# Minibinder substitutions against human mitochondrial arginine--tRNA ligase

The target is the human probable arginine--tRNA ligase, mitochondrial.

Target sequence: MQFGLLGTGFQLFGYEEKLQSNPLQHLFEVYVQVNKEAADDKSVAKAAQEFFQRLELGDVQALSLWQKFRDLSIEEYIRVYKRLGVYFDEYSGESFYREKSQEILQLL

Starting binder: SVDEMLEALKKLVESLIESARKTAKTEAQKRRARNFARMAKSMYPIFIKGFNKKYKAGAFSEEEDAEIITKFALILIIMYPGNN

Modelled complex:
């Protein structure tokens, strides 16, 4: 359900250029807006459920959008941790970040 | 409030891990569920420790606190999109 809201929100309020230049910030803005719309409009919530169903059934467009969000967002968790002053640099910081990115990719 | 958002994040993490485990049927799905659970259990405590340190120091505005928590939640939602 939560990803269905994000996918629907991007279709309604998303801009490809903003997604490419600052993916997590744009998705945050989209997520905030779609949650506001869903609170006032049941058709938005229904569209989110339908989007999630398409993803589960292997719809090419839904899967492509998810894969795009995932690929663009892999490094963004590193940026969140950097804002918090969290460092994984006990032996090699770049090596640790690369290993985390590869671990996320293995979830595919 | 921040405390409410952190509690909601905790519940979200627990819900995503449990949903992945419950809905995994094939061996590939079970492997992805275990990998997600391991990753989330590693990422969440690190986030909480770092966030709480900055929060208690007053490093960010209230809007920034909410933004950071929400962005972390979005990362987890994107990594595991299925909550069947």
């Amino acid at each position: 359900m939560q990803f269905g809201l994000l996918g629907t929100g991007f279709q309604l309020f998303g801009y490809e250029e903003k997604l490419q230049s600052n993916p997590l910030q744009h998705l945050f803005e989209v997520y905030v807006q779609v949650n506001k719309e869903a609170a006032d409009d049941k058709s938005v919530a229904k569209a989110a459920q339908e989007f999630f169903q398409r993803l589960e059934l292997g719809d090419v467009q839904a899967l492509s959008l998810w894969q795009k969000f995932r690929d663009l967002s892999i490094e963004e968790y590193i940026r969140v941790y950097k804002r918090l002053g969290v460092y994984f640099d006990e032996y090699s910081g770049e090596s640790f970040y690369r290993e985390k990115s590869q671990e996320i990719l293995q979830l595919l | 409030s921040v405390d409410e958002m952190l509690e909601a994040l905790k519940k979200l993490v627990e819900s995503l891990i449990e949903s992945a485990r419950k809905t995994a049927k094939t061996e590939a799905q079970k492997r992805r569920a275990r990998n997600f659970a391991r990753m989330a259990k590693s990422m969440y405590p690190i986030f909480i420790k770092g966030f709480n340190k900055k929060y208690k120091a007053g490093a960010f505005s209230e809007e920034e606190d909410a933004e950071i928590i929400t962005k972390f939640a979005l990362i987890l939602i994107i990594m595991y999109p299925g909550n069947n």

All structures and effects here come from computer prediction, and none has been confirmed by experiment.

## Contacts of binder helices 2 and 3

If we introduce K54->S and I68->E, the prediction is looser binding. Binder K54 and I68 both lie against target L84, and I68 also meets target R83. The variant has no reliable placement, plausibly because a short serine and a charged glutamate cover that leucine poorly.

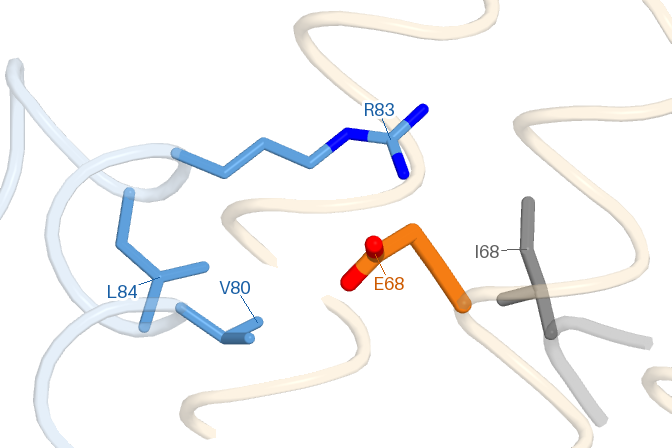
Binder I68->E near target V80, R83 and L84, with the old side chain gray, the new one orange and target residues blue. Only one of the repeated predictions is pictured each time, with dashes for its possible hydrogen bonds; the discussion ignores those that don't recur across predictions.

For F36->Q with I78->L, predicted binding deteriorates. Binder F36 only grazes target L107, whereas I78 fits against target L6, F69 and R70. Leucine keeps the backbone hydrogen bond to target W66 but retains only F69 among those packing partners, suggesting that side-chain shape matters here.

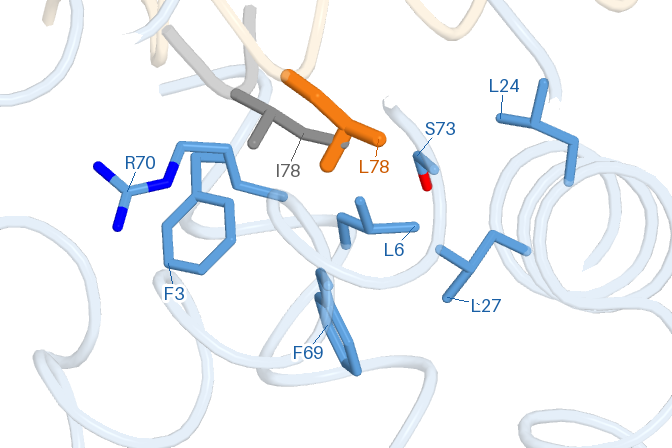
Binder I78->L among target L6, L27, F69 and R70.

In complex with the target, the G50->V, L74->I variant is predicted to bind less favorably than the running best. Binder G50 skims target L84 and V86, and L74 rests on target F28 and Y31. No dependable pose emerges. Both replacements branch close to the backbone, which may crowd these sites or strain the helices.

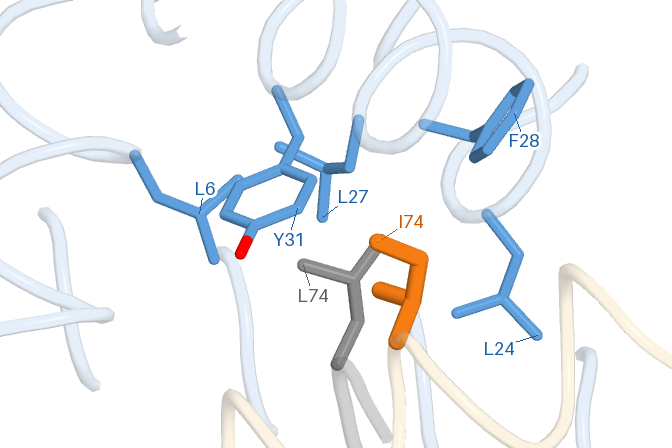
Binder L74->I beside target L27, F28 and Y31.

With R32->H, F36->Q and L74->Y, we see looser predicted binding. The design alters binder contacts with target L108, L107 and the F28/Y31 pair, respectively, and cannot be placed with confidence. Tyrosine may be too bulky beside two aromatic rings, although its effect is not isolated.

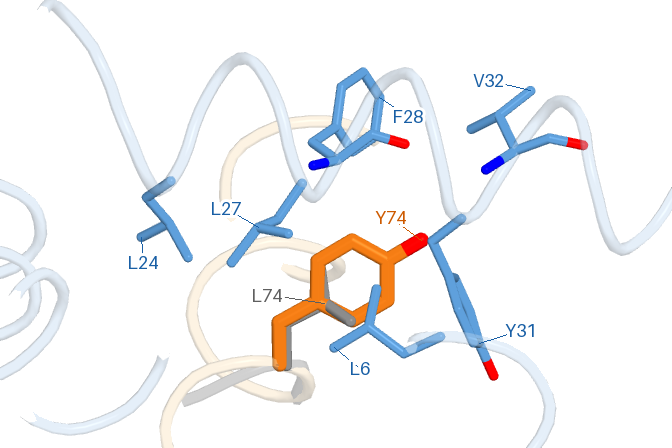
Binder L74->Y near target F28 and Y31, with the variant laid onto the earlier pose.

The takeaway for F47->H with P81->Q is that computed binding deteriorates sharply. Binder F47 sits against target V80, Y81 and L84, while the binder's loop residue P81 has no lasting contact. The variant's pose is uncertain, and a polar histidine in that hydrophobic patch is the likelier cause.

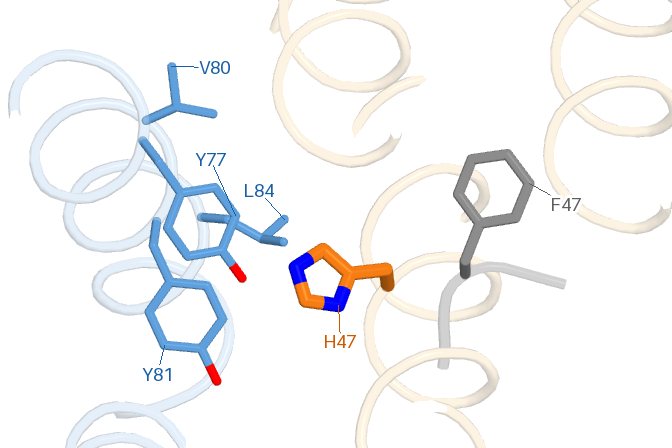
Binder F47->H beside target V80, Y81 and L84.

In simulations, the K53->R, T70->Q, L74->M variant is predicted to bind more favorably than the running best, and replaces it. Binder M74 keeps target F28 and Y31 and also reaches L6 and L27. Binder Q70 adds a hydrogen bond to target Q25, R53 brushes target G85, and the unchanged K71 gains a salt bridge to target E76. Flexible methionine probably fills its site better than leucine, but the three substitutions share the credit.

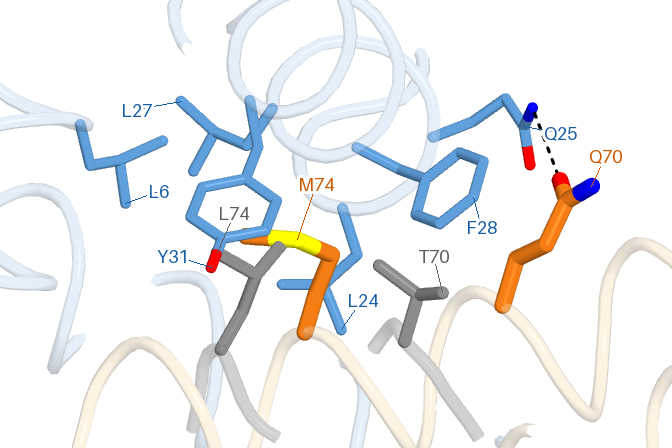
Binder L74->M and T70->Q with target L6, Q25, L27, F28 and Y31.

## Around target Y81, R83 and L84

Introducing M43->W and K54->Y gives looser binding in the model. Binder W43 extends beyond target Y77 to K100 and I104, and Y54 adds a hydrogen bond to the backbone of target L84. However, binder F47 loses target V80, and binder E67 and I68 lose target R83, which instead pairs with binder E64. The larger rings may gain contacts at their neighbours' expense.

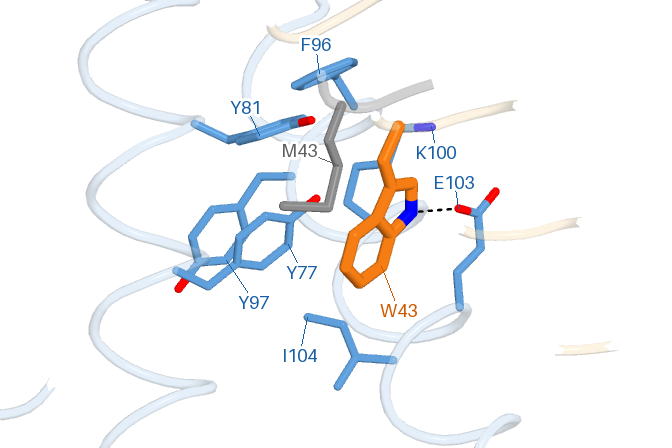
Binder M43->W near target Y77, Y81, K100 and I104.

For F51->Q, K54->D and Y80->L, expected binding deteriorates. Binder positions 51 and 54 give up target L84 for a glancing contact with R83, and position 80 leaves target Q2. The binder shifts, and its M43 loses a backbone hydrogen bond to target Y81. Polar replacements again appear to suit target L84 poorly.

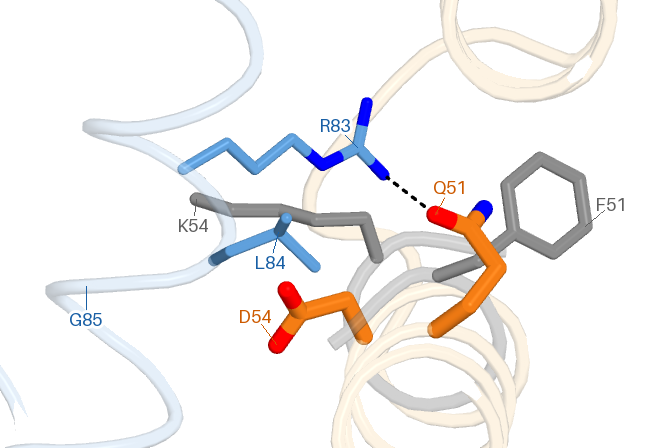
Binder K54->D and F51->Q beside target R83, L84 and G85.

The K54->Y, E64->D variant is computed to bind far less favorably than the running best. Binder Y54 still lies on target L84, and position 64 stays at the edge of target R83. Yet binder F51 loses target L84, and the salt bridge from binder E67 to target R83 disappears, as in the other Y54 design. Tyrosine may disturb this cluster.

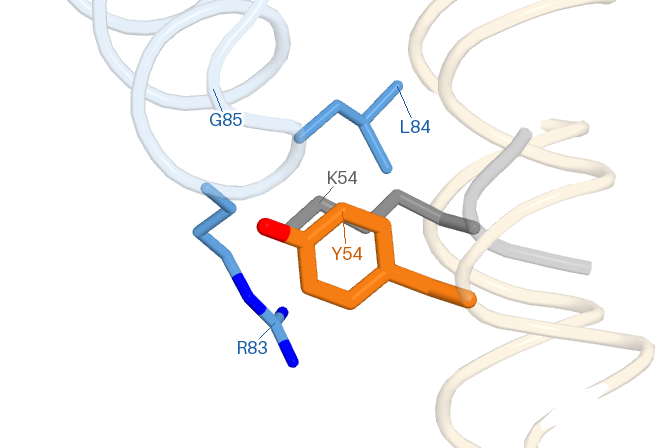
Binder K54->Y beside target R83, L84 and G85.

## The flanks of the interface

If we introduce R32->V and S42->H, the model gives tighter binding, and this design becomes the running best. Binder R32 touches target L107, whereas V32 meets both I104 and L107, a nonpolar surface that plausibly suits valine. Binder position 42 merely trades a faint contact with target F96 for one with S92. Neither substitution is tested alone.

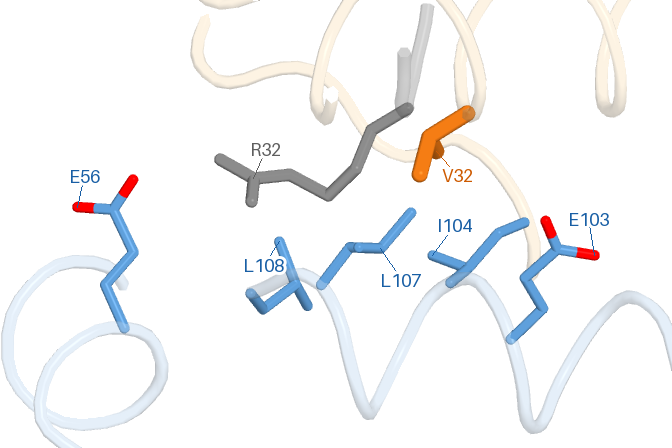
Binder R32->V near target I104, L107 and L108.

For R31->Q, G50->R and K71->Y, predicted binding deteriorates greatly. Binder R31 only grazes target E103, but K71 hydrogen-bonds to target N22, lies along L24 and V80, and pairs with E76. Tyrosine cannot form that salt bridge, and arginine may not fit where glycine approaches target L84. With no trustworthy pose, both explanations remain tentative.

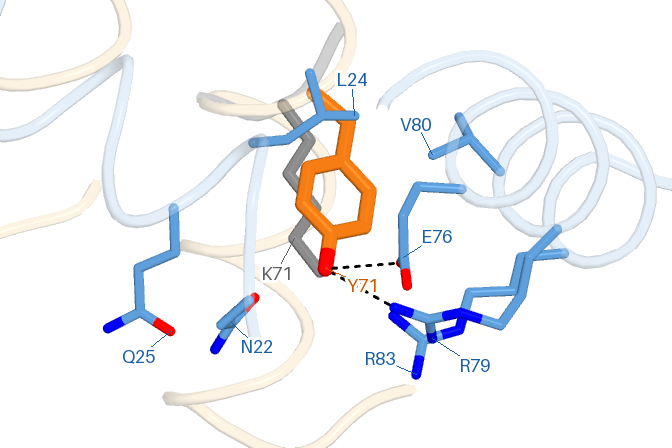
Binder K71->Y among target N22, L24, E76, V80 and R83.

## Binder helix 1, the terminal loop and neighbouring sites

In the simulated complex, the E14->D, T23->R, P81->G variant is predicted to bind less favorably than the running best. Binder position 14 stays clear of the target, while R23 gains packing on target F52 and a salt bridge to E56. Binder G81, like the proline, makes only faint contacts. Binder V32, M79 and N83 each lose a contact, which may offset the gains.

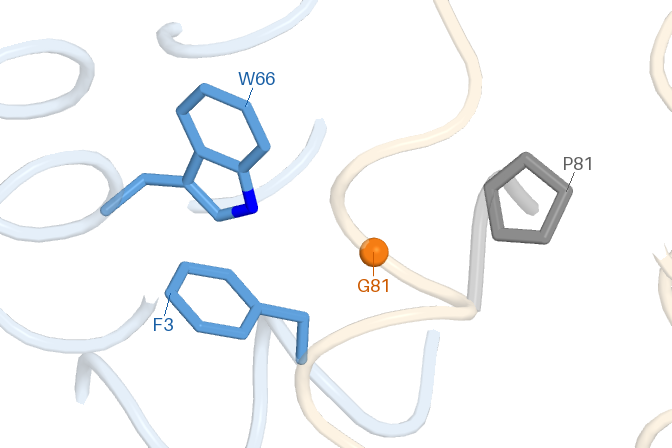
Binder P81->G near target F3 and W66, with the old binder laid onto the new pose.

With F36->K and P81->G, the prediction is tighter binding, and both are carried forward. Binder position 36 has no stable contact before or after. G81 now forms backbone hydrogen bonds with target Q2 and F3. The binder shifts, bringing its L12, S15 and L16 onto target Q2 while V32 leaves target I104 and L107. Glycine offers flexibility and a backbone NH that proline lacks, but the preceding design suggests that its benefit depends on the accompanying substitutions.

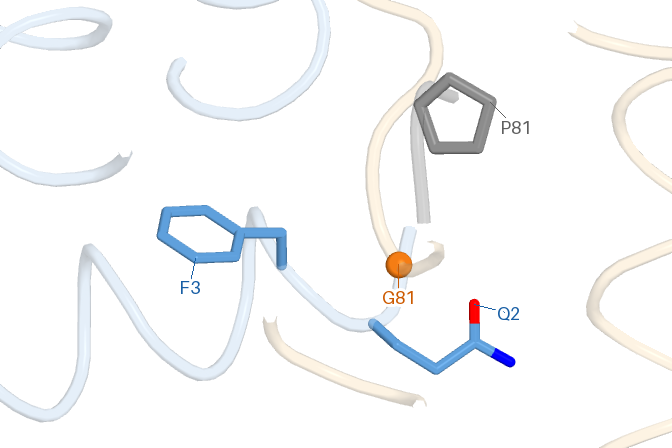
Binder P81->G beside target Q2 and F3, with the old binder laid onto the new pose.

The takeaway for L12->F, R38->N and I77->E is that modelled binding deteriorates markedly. Binder positions 12 and 77 both lose target Q2, although E77 retains target Y31, and position 38 makes no steady contact. The pose moves, and binder S15 and L16 also release target Q2. A bulky ring and a new charge may disrupt the packing around that glutamine.

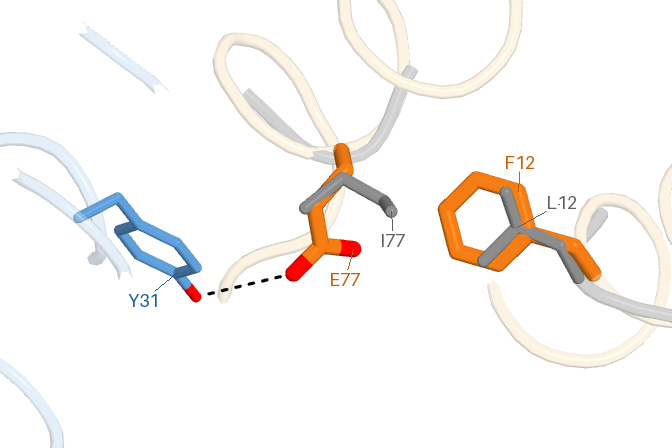
Binder I77->E and L12->F with target Y31, the old binder laid onto the new pose.

In simulations, the E64->L, G81->A variant is predicted to bind much less favorably than the running best. Binder position 64 remains marginal to target R83, but the salt bridge from binder E67 is lost. Binder A81 packs against target F3 in place of glycine's backbone hydrogen bonds, suggesting that even a methyl group hinders this close approach.

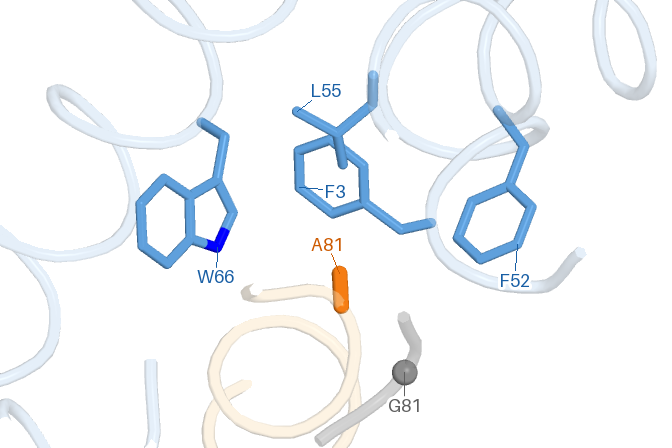
Binder G81->A near target F3, F52, L55 and W66, with the old binder laid onto the new pose.

Introducing T23->R and Y80->F gives far looser predicted binding. Binder R23 gains target F52, and position 80 has no steady contact with either ring. Elsewhere, binder I78 loses target L27, and G81 loses its hydrogen bond to target Q2. Removing the tyrosine hydroxyl may unsettle the adjacent loop, but direct contacts do not explain the drop.

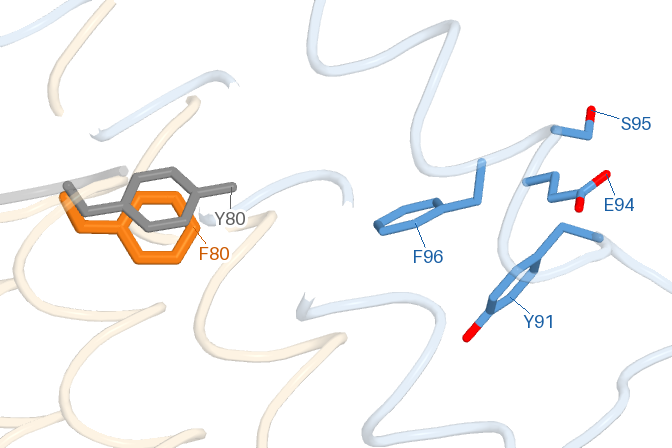
Binder Y80->F with target Y91, E94, S95 and F96.

For T23->R with I46->T, computed binding holds about steady, and the running best is retained. Binder R23 forms a salt bridge to target E56, and T46 keeps isoleucine's contacts with target Y81 and V86. Threonine's similar branching may preserve the fit, or a gain and a loss may cancel.

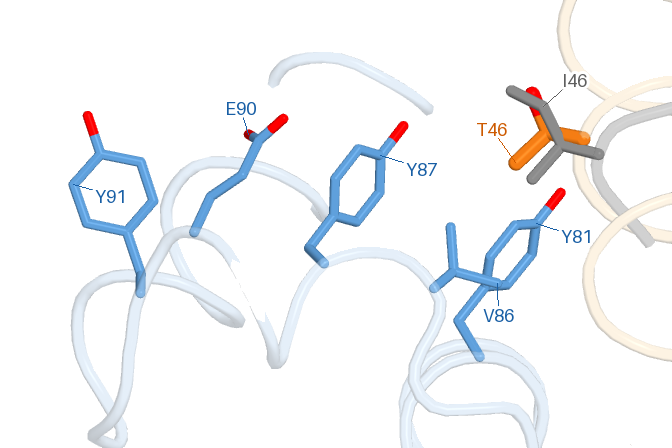
Binder I46->T beside target Y81 and V86.

The T23->R, V32->R variant is predicted to bind far less favorably than the running best. Neither binder position holds a target contact before or after, so the cause is unclear. The losses occur elsewhere: binder L16, F47 and I78 part from target Q2, Y81 and L27, respectively.

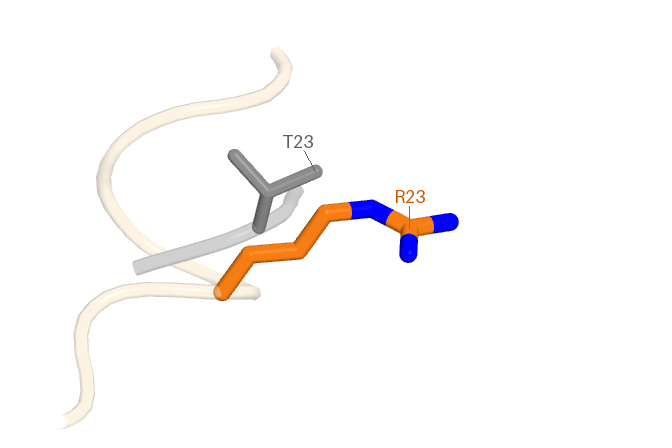
Binder T23->R, with no target residue close enough to be drawn.

If we introduce T23->R and P45->S, the model shows much looser binding. Binder R23 reaches target F52 and E56, while position 45 stays off the target. Binder L12 and G81 lose target Q2, and I78 loses target L27. Replacing proline may reshape helix 2, and the added salt bridge does not appear to compensate.

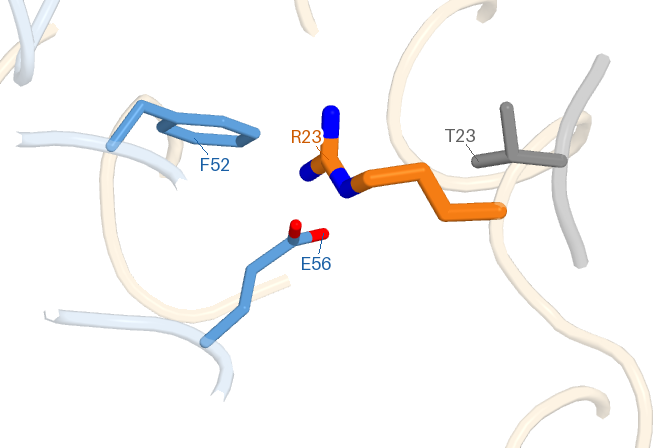
Binder T23->R beside target F52 and E56.

## The complete interface

The best design carries R32->V, F36->K, S42->H, K53->R, T70->Q, L74->M and P81->G. It is predicted to bind far better than the starting binder, with a confidently modelled interface.

Final binder: SVDEMLEALKKLVESLIESARKTAKTEAQKRVARNKARMAKHMYPIFIKGFNRKYKAGAFSEEEDAEIIQKFAMILIIMYGGNN

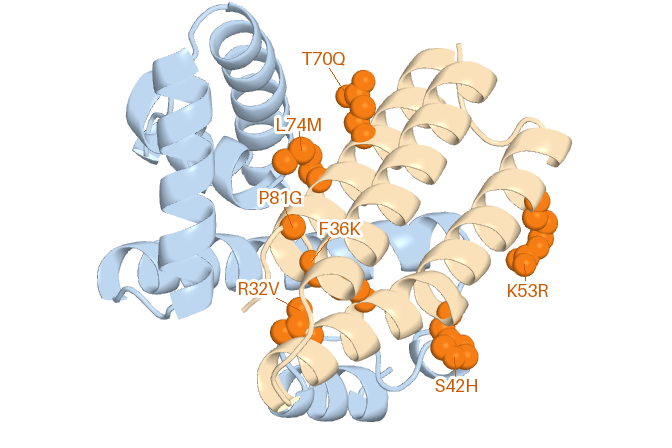
The final complex, with the target pale blue, the binder pale orange and side chains that differ from the start as orange spheres.

The predictions favor hydrophobic cover for target Y77, V80, Y81 and L84, supplied by binder M43, F47, F51, I68, F72 and I75 together with the long side chain of K54. On the target surface formed by L6, L27, F28, Y31 and F69, they favor flexible methionine at binder position 74 and isoleucine at 78. Binder E67 and K71 provide opposite charges for target R83 and E76. Target Q2 is best enclosed by binder L12, S15, L16 and I77, with glycine at 81 allowing backbone hydrogen bonds.

Because every design combines substitutions, the cautions are provisional. The predictions disfavor polar replacements at binder positions 47, 51, 68 and 77, tyrosine at 54, 71 or 74, and added bulk at 50 or on G81. They also caution against altering binder P45 or Y80, despite their lack of steady target contact. A peripheral salt bridge, such as binder R23 to target E56, brings no predicted improvement in any combination tried, and preserving the existing packing appears to matter more.